Target, a DinB-like domain-containing protein from Bacteria candidate phyla: MTPPLPALELGARLDRILANAERLVASLPSRALDYKPPERDRTVRDLAFHLFRVGLAYVDGMDMGALPEAWLREPAPPDLVDGPAIARYGALVRGRVSGWFEGAAPREYARVIGGYYGPRSGQALLEWTTWHAAHHLRQLHAMTVDLGLTPPAPLPASDFEGLPMPATLW

Starting design, a 70-residue minibinder: MFSEHDRRIVAALGFPNERTFERFVARLREADGDPGHPAFARMSDEQLEELWRASRAYRRERRRALRRAA

The two are predicted to dock like this:
């Protein structure tokens, strides 16, 4: 059992995961966005948006003191019409997230944030955010391969190691 | 180029204060030239101020909505 990752390590991983997802989503042809894997009733479009929205939800939750479940259930806005549009959303989210980490004092990670699964420290919420984004990135990767497409970047083991992700992809 | 679509997204990011917005702009400028990345280098101070005000207004409404849901 590995000890919990430090907040700075988690933040760096989240940034790399978001950047990897951005490159992947930007590479997707429009036809790929409507694909649903046989295991889930969720399109590539909705999962890609959700991945970035999870990252934004962390910084929103830290700033507002609460993270309501509704933020995690938001549908992809209809004006995100193609892969490049969703990736631009992701790039802007990543900039927001990176700016938050640059300005965060160490005590921010000890603050308690309310959520639908009960109160969590900022560090615990960051771990949750990071592993959810990582998990969704590997799901998007698998869906890309299912479609006969080649992801533009690999999934580095060092970004995933030690995260408490589900044992199965689906 | 930074589009009207990009402006709507930035407003919806809901920055809590001007310093946080300034760090965001600095980060995007450092990444200028990456594929798909918005180019902030050409935005005027007036355009940046407009984005900040829009984001502040959006955040105020989201905070009110959060209180109503509680």
């Amino acid at each position: 059992m590995t000890p919990p990752l430090p907040a700075l390590e988690l933040g760096a991983r989240l940034d790399r995961i978001l950047a990897n997802a951005e490159r992947l989503v930007a590479s997707l042809p429009s036809r790929a966005l409507d694909y649903k894997p046989p295991e889930r009733d969720r399109t590539v479009r909705d999962l890609a948006f959700h991945l970035f929205r999870v990252g934004l939800a962390y910084v929103d939750g830290m700033d507002m003191g609460a993270l309501p479940e509704a933020w995690l259930r938001e549908p992809a806005p209809p004006d995100l019409v193609d892969g490049p549009a969703i990736a631009r959303y992701g790039a802007l989210v990543r900039g927001r997230v990176s700016g938050w980490f640059e300005g965060a004092a160490p005590r921010e990670y000890a603050r308690v944030i309310g959520g639908y699964y009960g109160p969590r420290s900022g560090q615990a919420l960051l771990e949750w955010t990071t592993w959810h984004a990582a998990h969704h990135l590997r799901q998007l990767h698998a869906m890309t391969v299912d479609l006969g497409l080649t992801p533009p970047a690999p999934l580095p083991a060092s970004d995933f190691e030690g995260l408490p992700m589900p044992a199965t992809l689906w | 180029m930074f589009s009207e679509h990009d402006r709507r997204i930035v407003a919806a990011l809901g920055f809590p204060n001007e310093r946080t917005f300034e760090r965001f702009v600095a980060r995007l400028r450092e990444a200028d030239g990456d594929p798909g990345h918005p180019a902030f280098a050409r935005m005027s101070d007036e355009q940046l101020e407009e984005l900040w005000r829009a984001s502040r207004a959006y955040r105020r409404e989201r905070r009110r909505a959060l209180r109503r849901a509680a």

The site was largely helical. It centered on a nonpolar patch around target L92, bordered by the charged target residues D79, R88, R96 and E102. Binder helices 1 and 2 covered this patch, while helix 3 reached a second surface around target D60, M64 and W71. All structures, and all gains, losses and neutral effects described here, were computed rather than measured. Each trial made substitutions in the best binder so far, termed the reference, and was compared with it.

In trial 1, with F24Q+R27Q included, the binder was predicted to fall far short of the reference. Binder F24 had rested against target L92, G95 and R96, and binder R27 against target S98. The variant could not be placed reliably on the target. Replacing an aromatic ring with a polar amide over the nonpolar patch was a plausible cause, although the two substitutions were not separated.

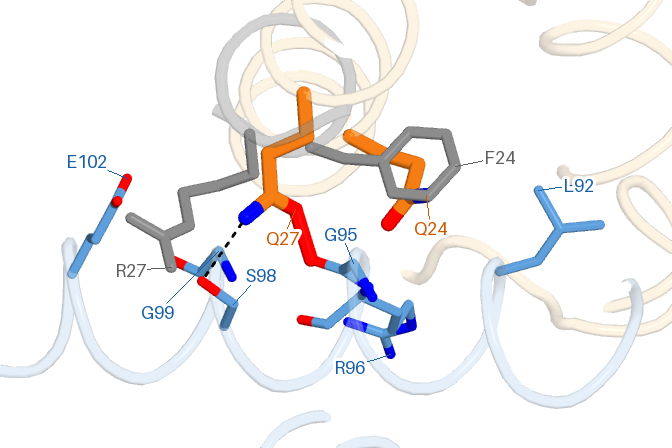
F24Q+R27Q beside target L92, G95, R96 and S98, with old side chains in gray, new ones in orange and target residues in blue. Each close-up shows one of several predicted models, with close polar atoms joined by dashes; the text goes by what most predictions agree on, which may be fewer bonds.

In trial 2, T20D+P35A+H37F+R63Y was strongly unfavorable for predicted binding. Binder T20, P35 and H37 had only grazed the target, whereas R63 had lain against target M64. No dependable binding arrangement emerged, so the loss could not be traced to any one substitution.

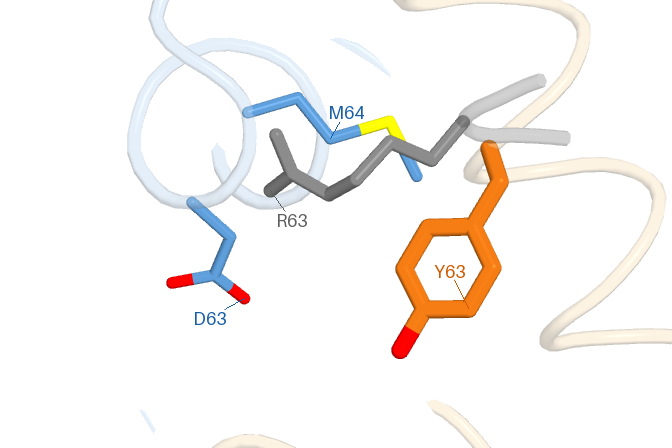
R63Y near target D63 and M64, with the variant superimposed on the earlier design's pose.

In trial 3, the T20Q+A26R variant showed better predicted binding. Binder T20 had scarcely reached target R96, but the longer Q20 formed a hydrogen bond with it. Binder R26 made a salt bridge to target E102, where alanine had had no lasting contact. Binder R27 also gained a hydrogen bond to target S98, while binder R23 left target G103. Either new side chain could have helped by reaching a charged partner at the rim. Both substitutions were carried forward.

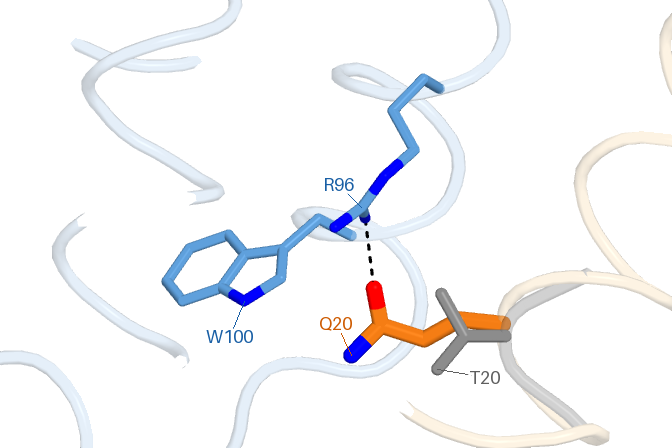
T20Q with target R96 and W100.

For F24I, in trial 4, the computed binding verdict was strongly unfavorable. Phenylalanine had covered target L92, G95 and R96, and with isoleucine no credible complex was obtained. Hydrophobicity alone therefore seemed insufficient. A flat ring can lie close to a helix where glycine leaves the backbone exposed, and branched isoleucine probably could not reproduce that fit.

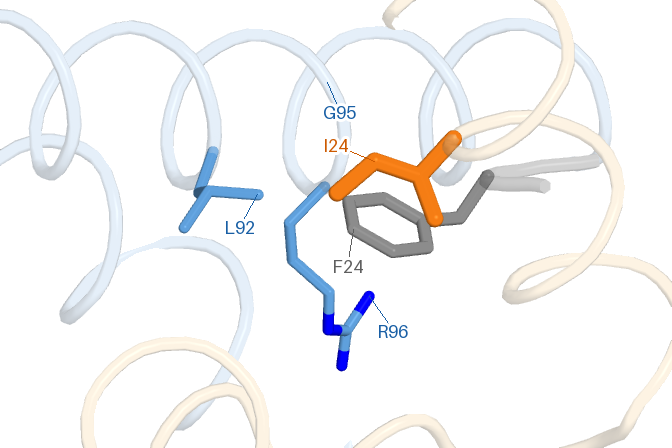
F24I with target L92, G95 and R96.

When the binder acquired I9V in trial 5, the complex was predicted to be about as stable as before. Valine kept the contacts of isoleucine with target Y89 and L92, and binder H37 gained one with target A91. The extra carbon of isoleucine appeared dispensable, and the reference stayed unchanged.

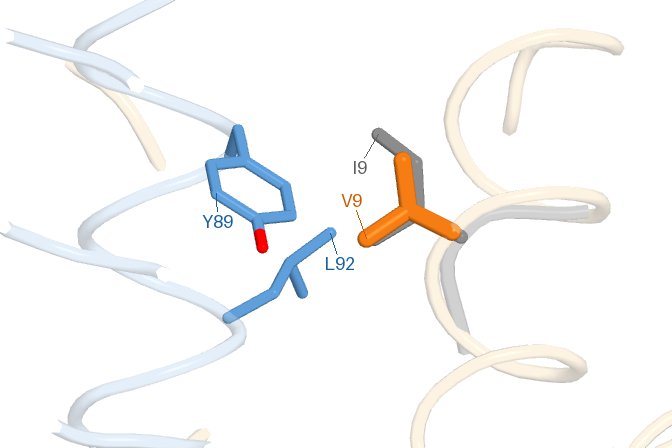
I9V with target Y89 and L92.

As for D6E+R26H+R63Y+L66D, in trial 6, the binder ended up with weaker predicted binding. Binder E6 preserved the salt bridge to target R88, but binder H26 lost the one to target E102. Binder Y63 gave up a hydrogen bond to the backbone of target D63. Binder L66 had contacted target M64, A66 and P68, whereas aspartate only brushed M64. Despite a new hydrogen bond from binder Q20 to target D63, the lost pairing with E102 and a charge beside a nonpolar surface may both have been costly.

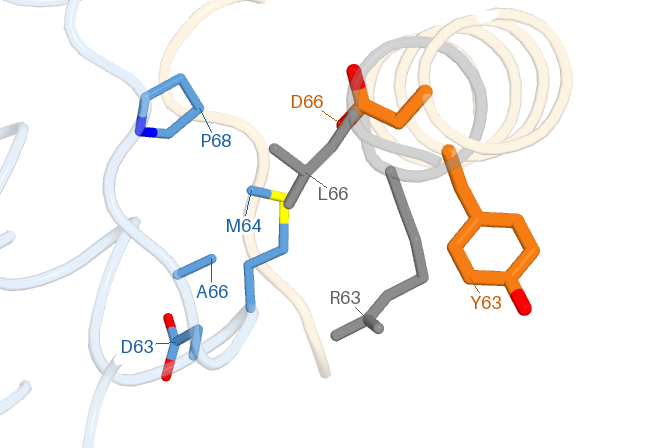
L66D and R63Y with target D63, M64, A66 and P68.

In trial 7, the binder carrying L13I was expected to underperform the reference. Both isomers contacted target L56, L92, V93 and R96, but the backbone hydrogen bond to R96 moved from binder residue 13 to G14. Isoleucine branches closer to the backbone and suits helices less well, so it may have disturbed the end of helix 1 while keeping the same neighbors.

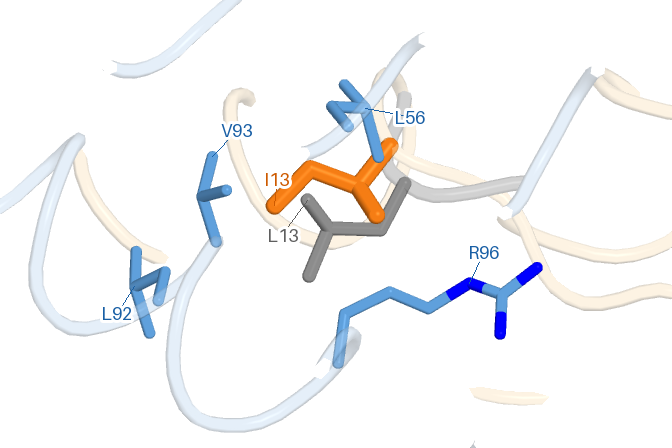
L13I with target L56, L92, V93 and R96.

In trial 8, F15V+R59M was unfavorable for modelled binding. Binder V15 still touched target R96, and binder M59 settled against target M64, which arginine had only skimmed. However, binder R62 lost its contact with M64, and binder R27 its hydrogen bond to target S98. These losses, or the smaller surface that valine offered R96, may have outweighed the contacts gained.

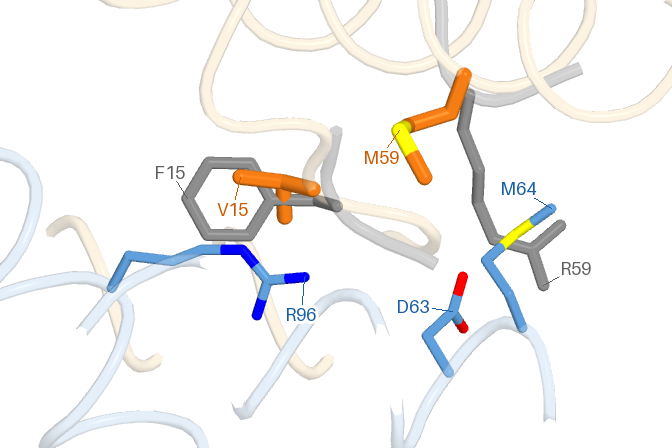
F15V+R59M with target D63, M64 and R96.

In trial 9, the H5F variant showed stronger computed binding. Histidine had touched target D79 and formed a hydrogen bond with it. Phenylalanine gave up that bond but spread across target D79, L80, A85 and R88. Broader nonpolar contact was apparently worth more here than a hydrogen bond for which water could compete. H5F joined T20Q+A26R in the reference.

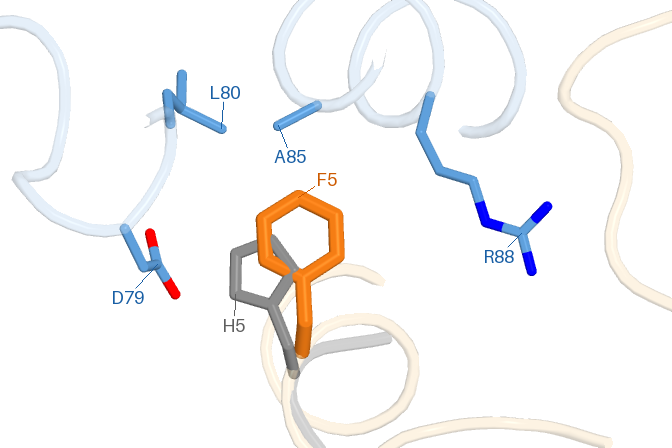
H5F with target D79, L80, A85 and R88.

For R8V+Q20R+G36L+R62Y, in trial 10, the predicted effect on binding was highly unfavorable. Salt bridges from binder R8 to target D79 and from binder R62 to target D60 both disappeared, as did the contacts of R62 with target M64 and W71. Binder R20 paired with target D63 but brought a positive charge close to target R96. New contacts from binder L36 to target R88 and L92 evidently did not make up for the poorer charge matching.

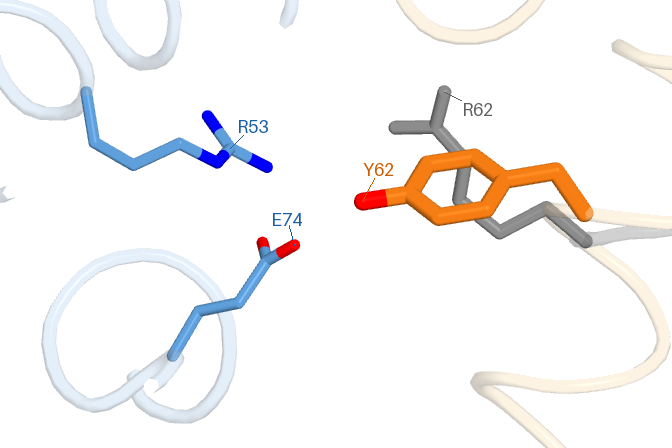
R62Y near target R53 and E74, with the old binder superimposed on the new pose.

With R8Y+P16Y, in trial 11, the modelled complex became much less stable. Binder Y16 lay against target D63, as proline had, while binder Y8 lost the salt bridge to target D79 and found no stable partner. The missing charge pair was the most visible explanation, although removing proline could also have loosened the binder loop.

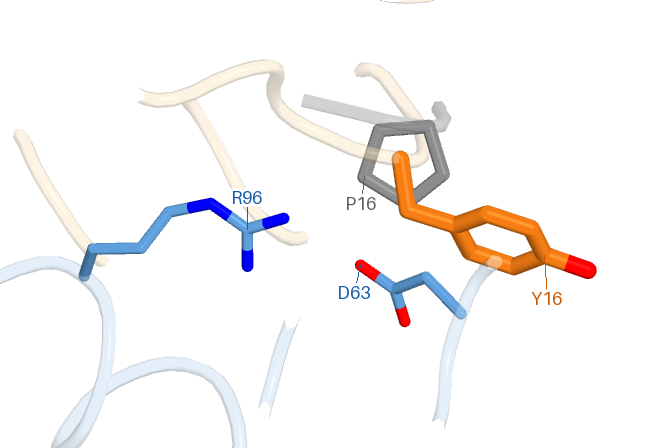
P16Y with target D63 and R96.

As for R8W+L13Q, in trial 12, predicted binding ended up far weaker. Binder W8 touched target P77 in place of the salt bridge to target D79. Binder Q13 retained target L56 and R96, including the backbone hydrogen bond, but lost target L92 and V93. Binder F5 also withdrew from target A85 and R88. Helix 1 thus seemed to have lost both a charged anchor and part of its nonpolar footing.

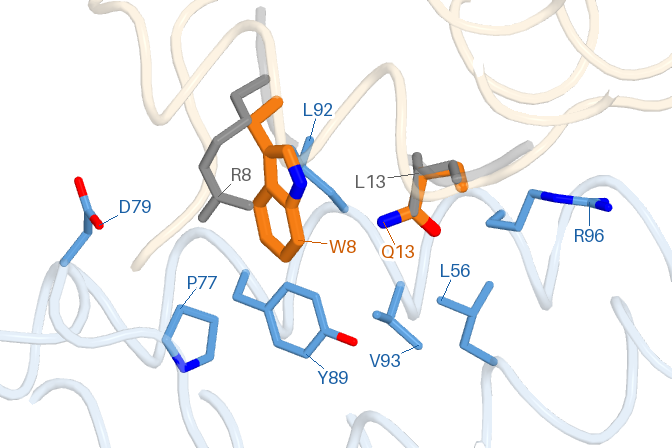
R8W+L13Q with target L56, P77, D79, L92, V93 and R96.

In trial 13, with S3T included, the binder was predicted to track the reference closely. Neither serine nor threonine at this loop position engaged the target consistently, which fitted the neutral result. The substitution was not retained.

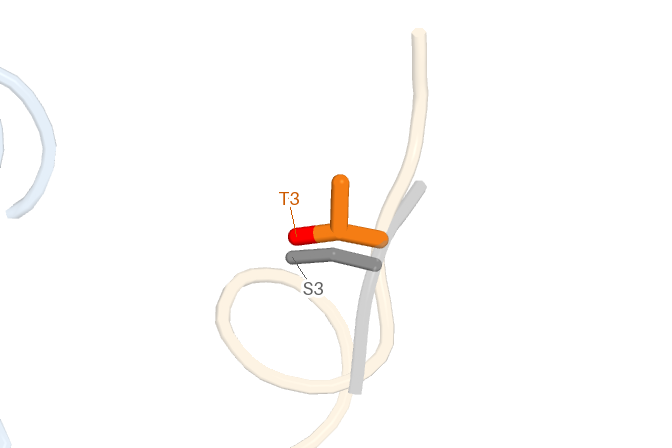
S3T, with no target residue near enough to be shown.

In trial 14, D6Q+F15I+R23K+R59N was unfavorable for computed binding. Neutral Q6 in the binder lost the salt bridge to target R88, and binder N59 lost a hydrogen bond to the backbone of target D63. Binder I15 still met target R96, and binder K23 kept target G99, E102 and G103. The lost polar links were plausible causes, though binder F5 also parted from target A85 and R88, and binder R62 from target W71.

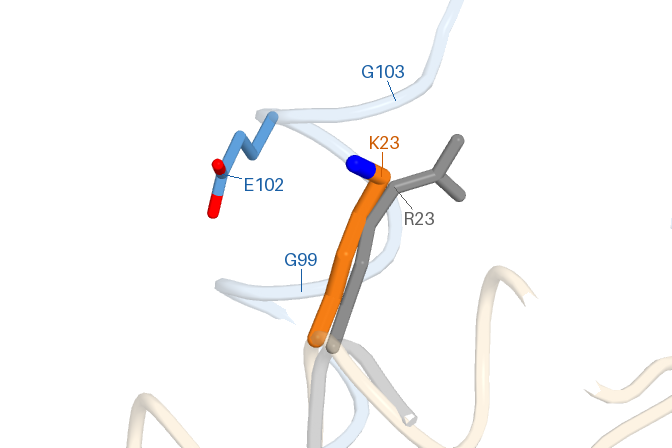
R23K with target G99, E102 and G103.

In trial 15, the F5Y+F24W variant showed poorer predicted binding. Binder Y5 kept target D79 and L80 but exchanged A85 and R88 for P77. Binder W24 preserved the contacts with target L92, G95 and R96 and added a hydrogen bond to the L92 backbone. The contacts did not clearly explain the decline; either larger side chain may have fitted less comfortably.

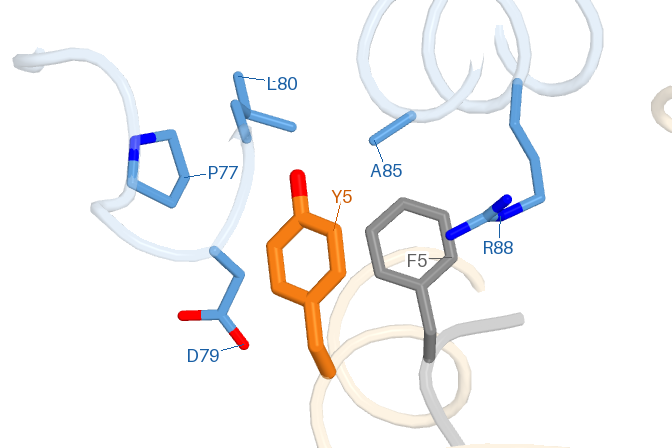
F5Y with target P77, D79, L80, A85 and R88.

For Q20Y+R27Y+P38W+R62I, in trial 16, the modelled binding verdict was strongly unfavorable. Binder Y20 traded the hydrogen bond to target R96 for contact with target W100. Binder Y27 formed a hydrogen bond to target R94 but lost the one to target S98 and a salt bridge to target E102. Binder I62 kept target M64 while losing D60 and W71, and binder W38 found no lasting partner. Removing charge pairs from both helices 2 and 3 probably contributed.

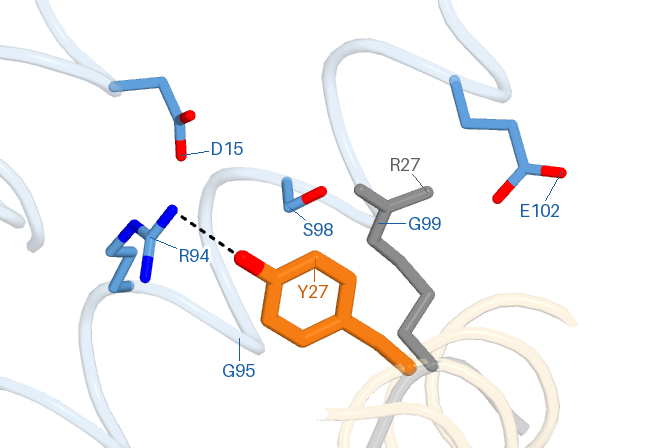
R27Y with target R94, G95, S98 and E102.

When the binder acquired D6L+R8Y in trial 17, the complex was predicted to be far less stable. The salt bridges to target R88 and D79 were both lost, and binder L6 made only glancing contact with target L92. Binder F5 and V10 also shed contacts, suggesting that the charge pairs had helped to seat helix 1. A new salt bridge from binder R62 to target E74 did not compensate.

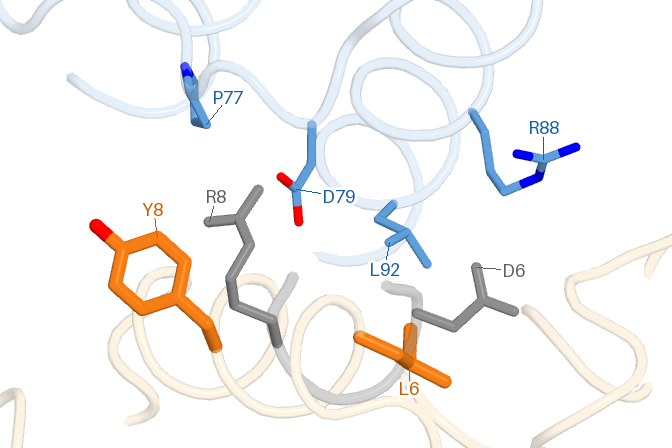
D6L+R8Y with target P77, D79, R88 and L92.

As for F2W+I9V+A31I+A39Q, in trial 18, the binder ended up with better predicted binding. Previously unengaged binder positions reached the surface: W2 lay against target L92, I31 rested on target R94, and Q39 made a backbone hydrogen bond to target R88. Binder H37 gained contact with target A19 and a hydrogen bond to target E22. Meanwhile, binder F5 exchanged target A85 and R88 for P77, and binder L13 left target L92. Binder V9 kept target Y89 and L92 and had been neutral alone, so the gain probably came from one or more of the other substitutions widening the interface. All four were retained.

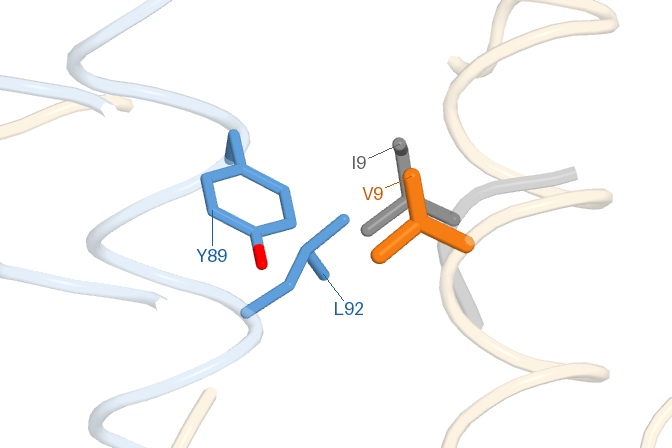
I9V with target Y89 and L92.

The best design overall carried F2W+H5F+I9V+T20Q+A26R+A31I+A39Q. It was predicted to bind far better than the starting design, and its interface was modelled with confidence.

Final sequence: MWSEFDRRVVAALGFPNERQFERFVRRLREIDGDPGHPQFARMSDEQLEELWRASRAYRRERRRALRRAA

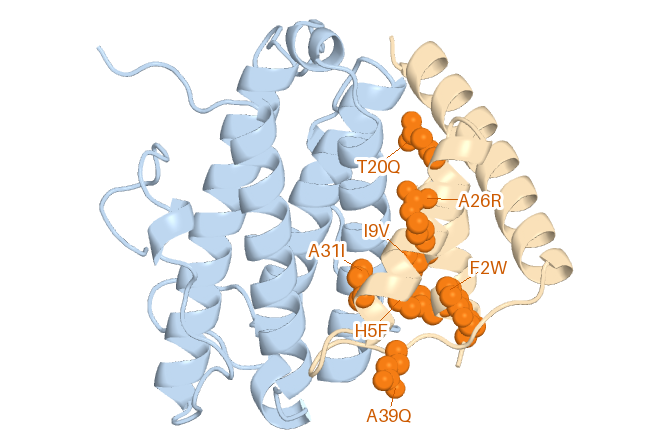
The whole final complex, with the target in pale blue, the binder in pale orange and side chains that differ from the start as orange spheres.

Taken together, the predictions favored a closely fitted nonpolar center over target L92, G95 and R96. Single substitutions gave the clearest evidence, supporting phenylalanine at binder position 24, leucine at 13 and phenylalanine at 5. Position 9 accepted either isoleucine or valine, and position 3 either serine or threonine. Extending the interface with binder W2, I31 and Q39 was favored as a group.

Around that center, the predictions favored side chains complementary to the target's charges: binder D6 opposite target R88, binder R8 opposite target D79, binder R26 opposite target E102, and a neutral hydrogen-bonding Q20 beside target R96. On helix 3, they favored binder R62, which paired with target D60 while lying on M64 and W71, and a nonpolar L66 over target M64 and P68. These preferences came from combined substitutions and were less certain individually, although every variant lacking binder R8 fared far worse. The predictions argued against isoleucine or glutamine at binder positions 13 and 24, against shrinking binder F15 in the combinations tried, and against trading the peripheral salt bridges for nonpolar or aromatic side chains.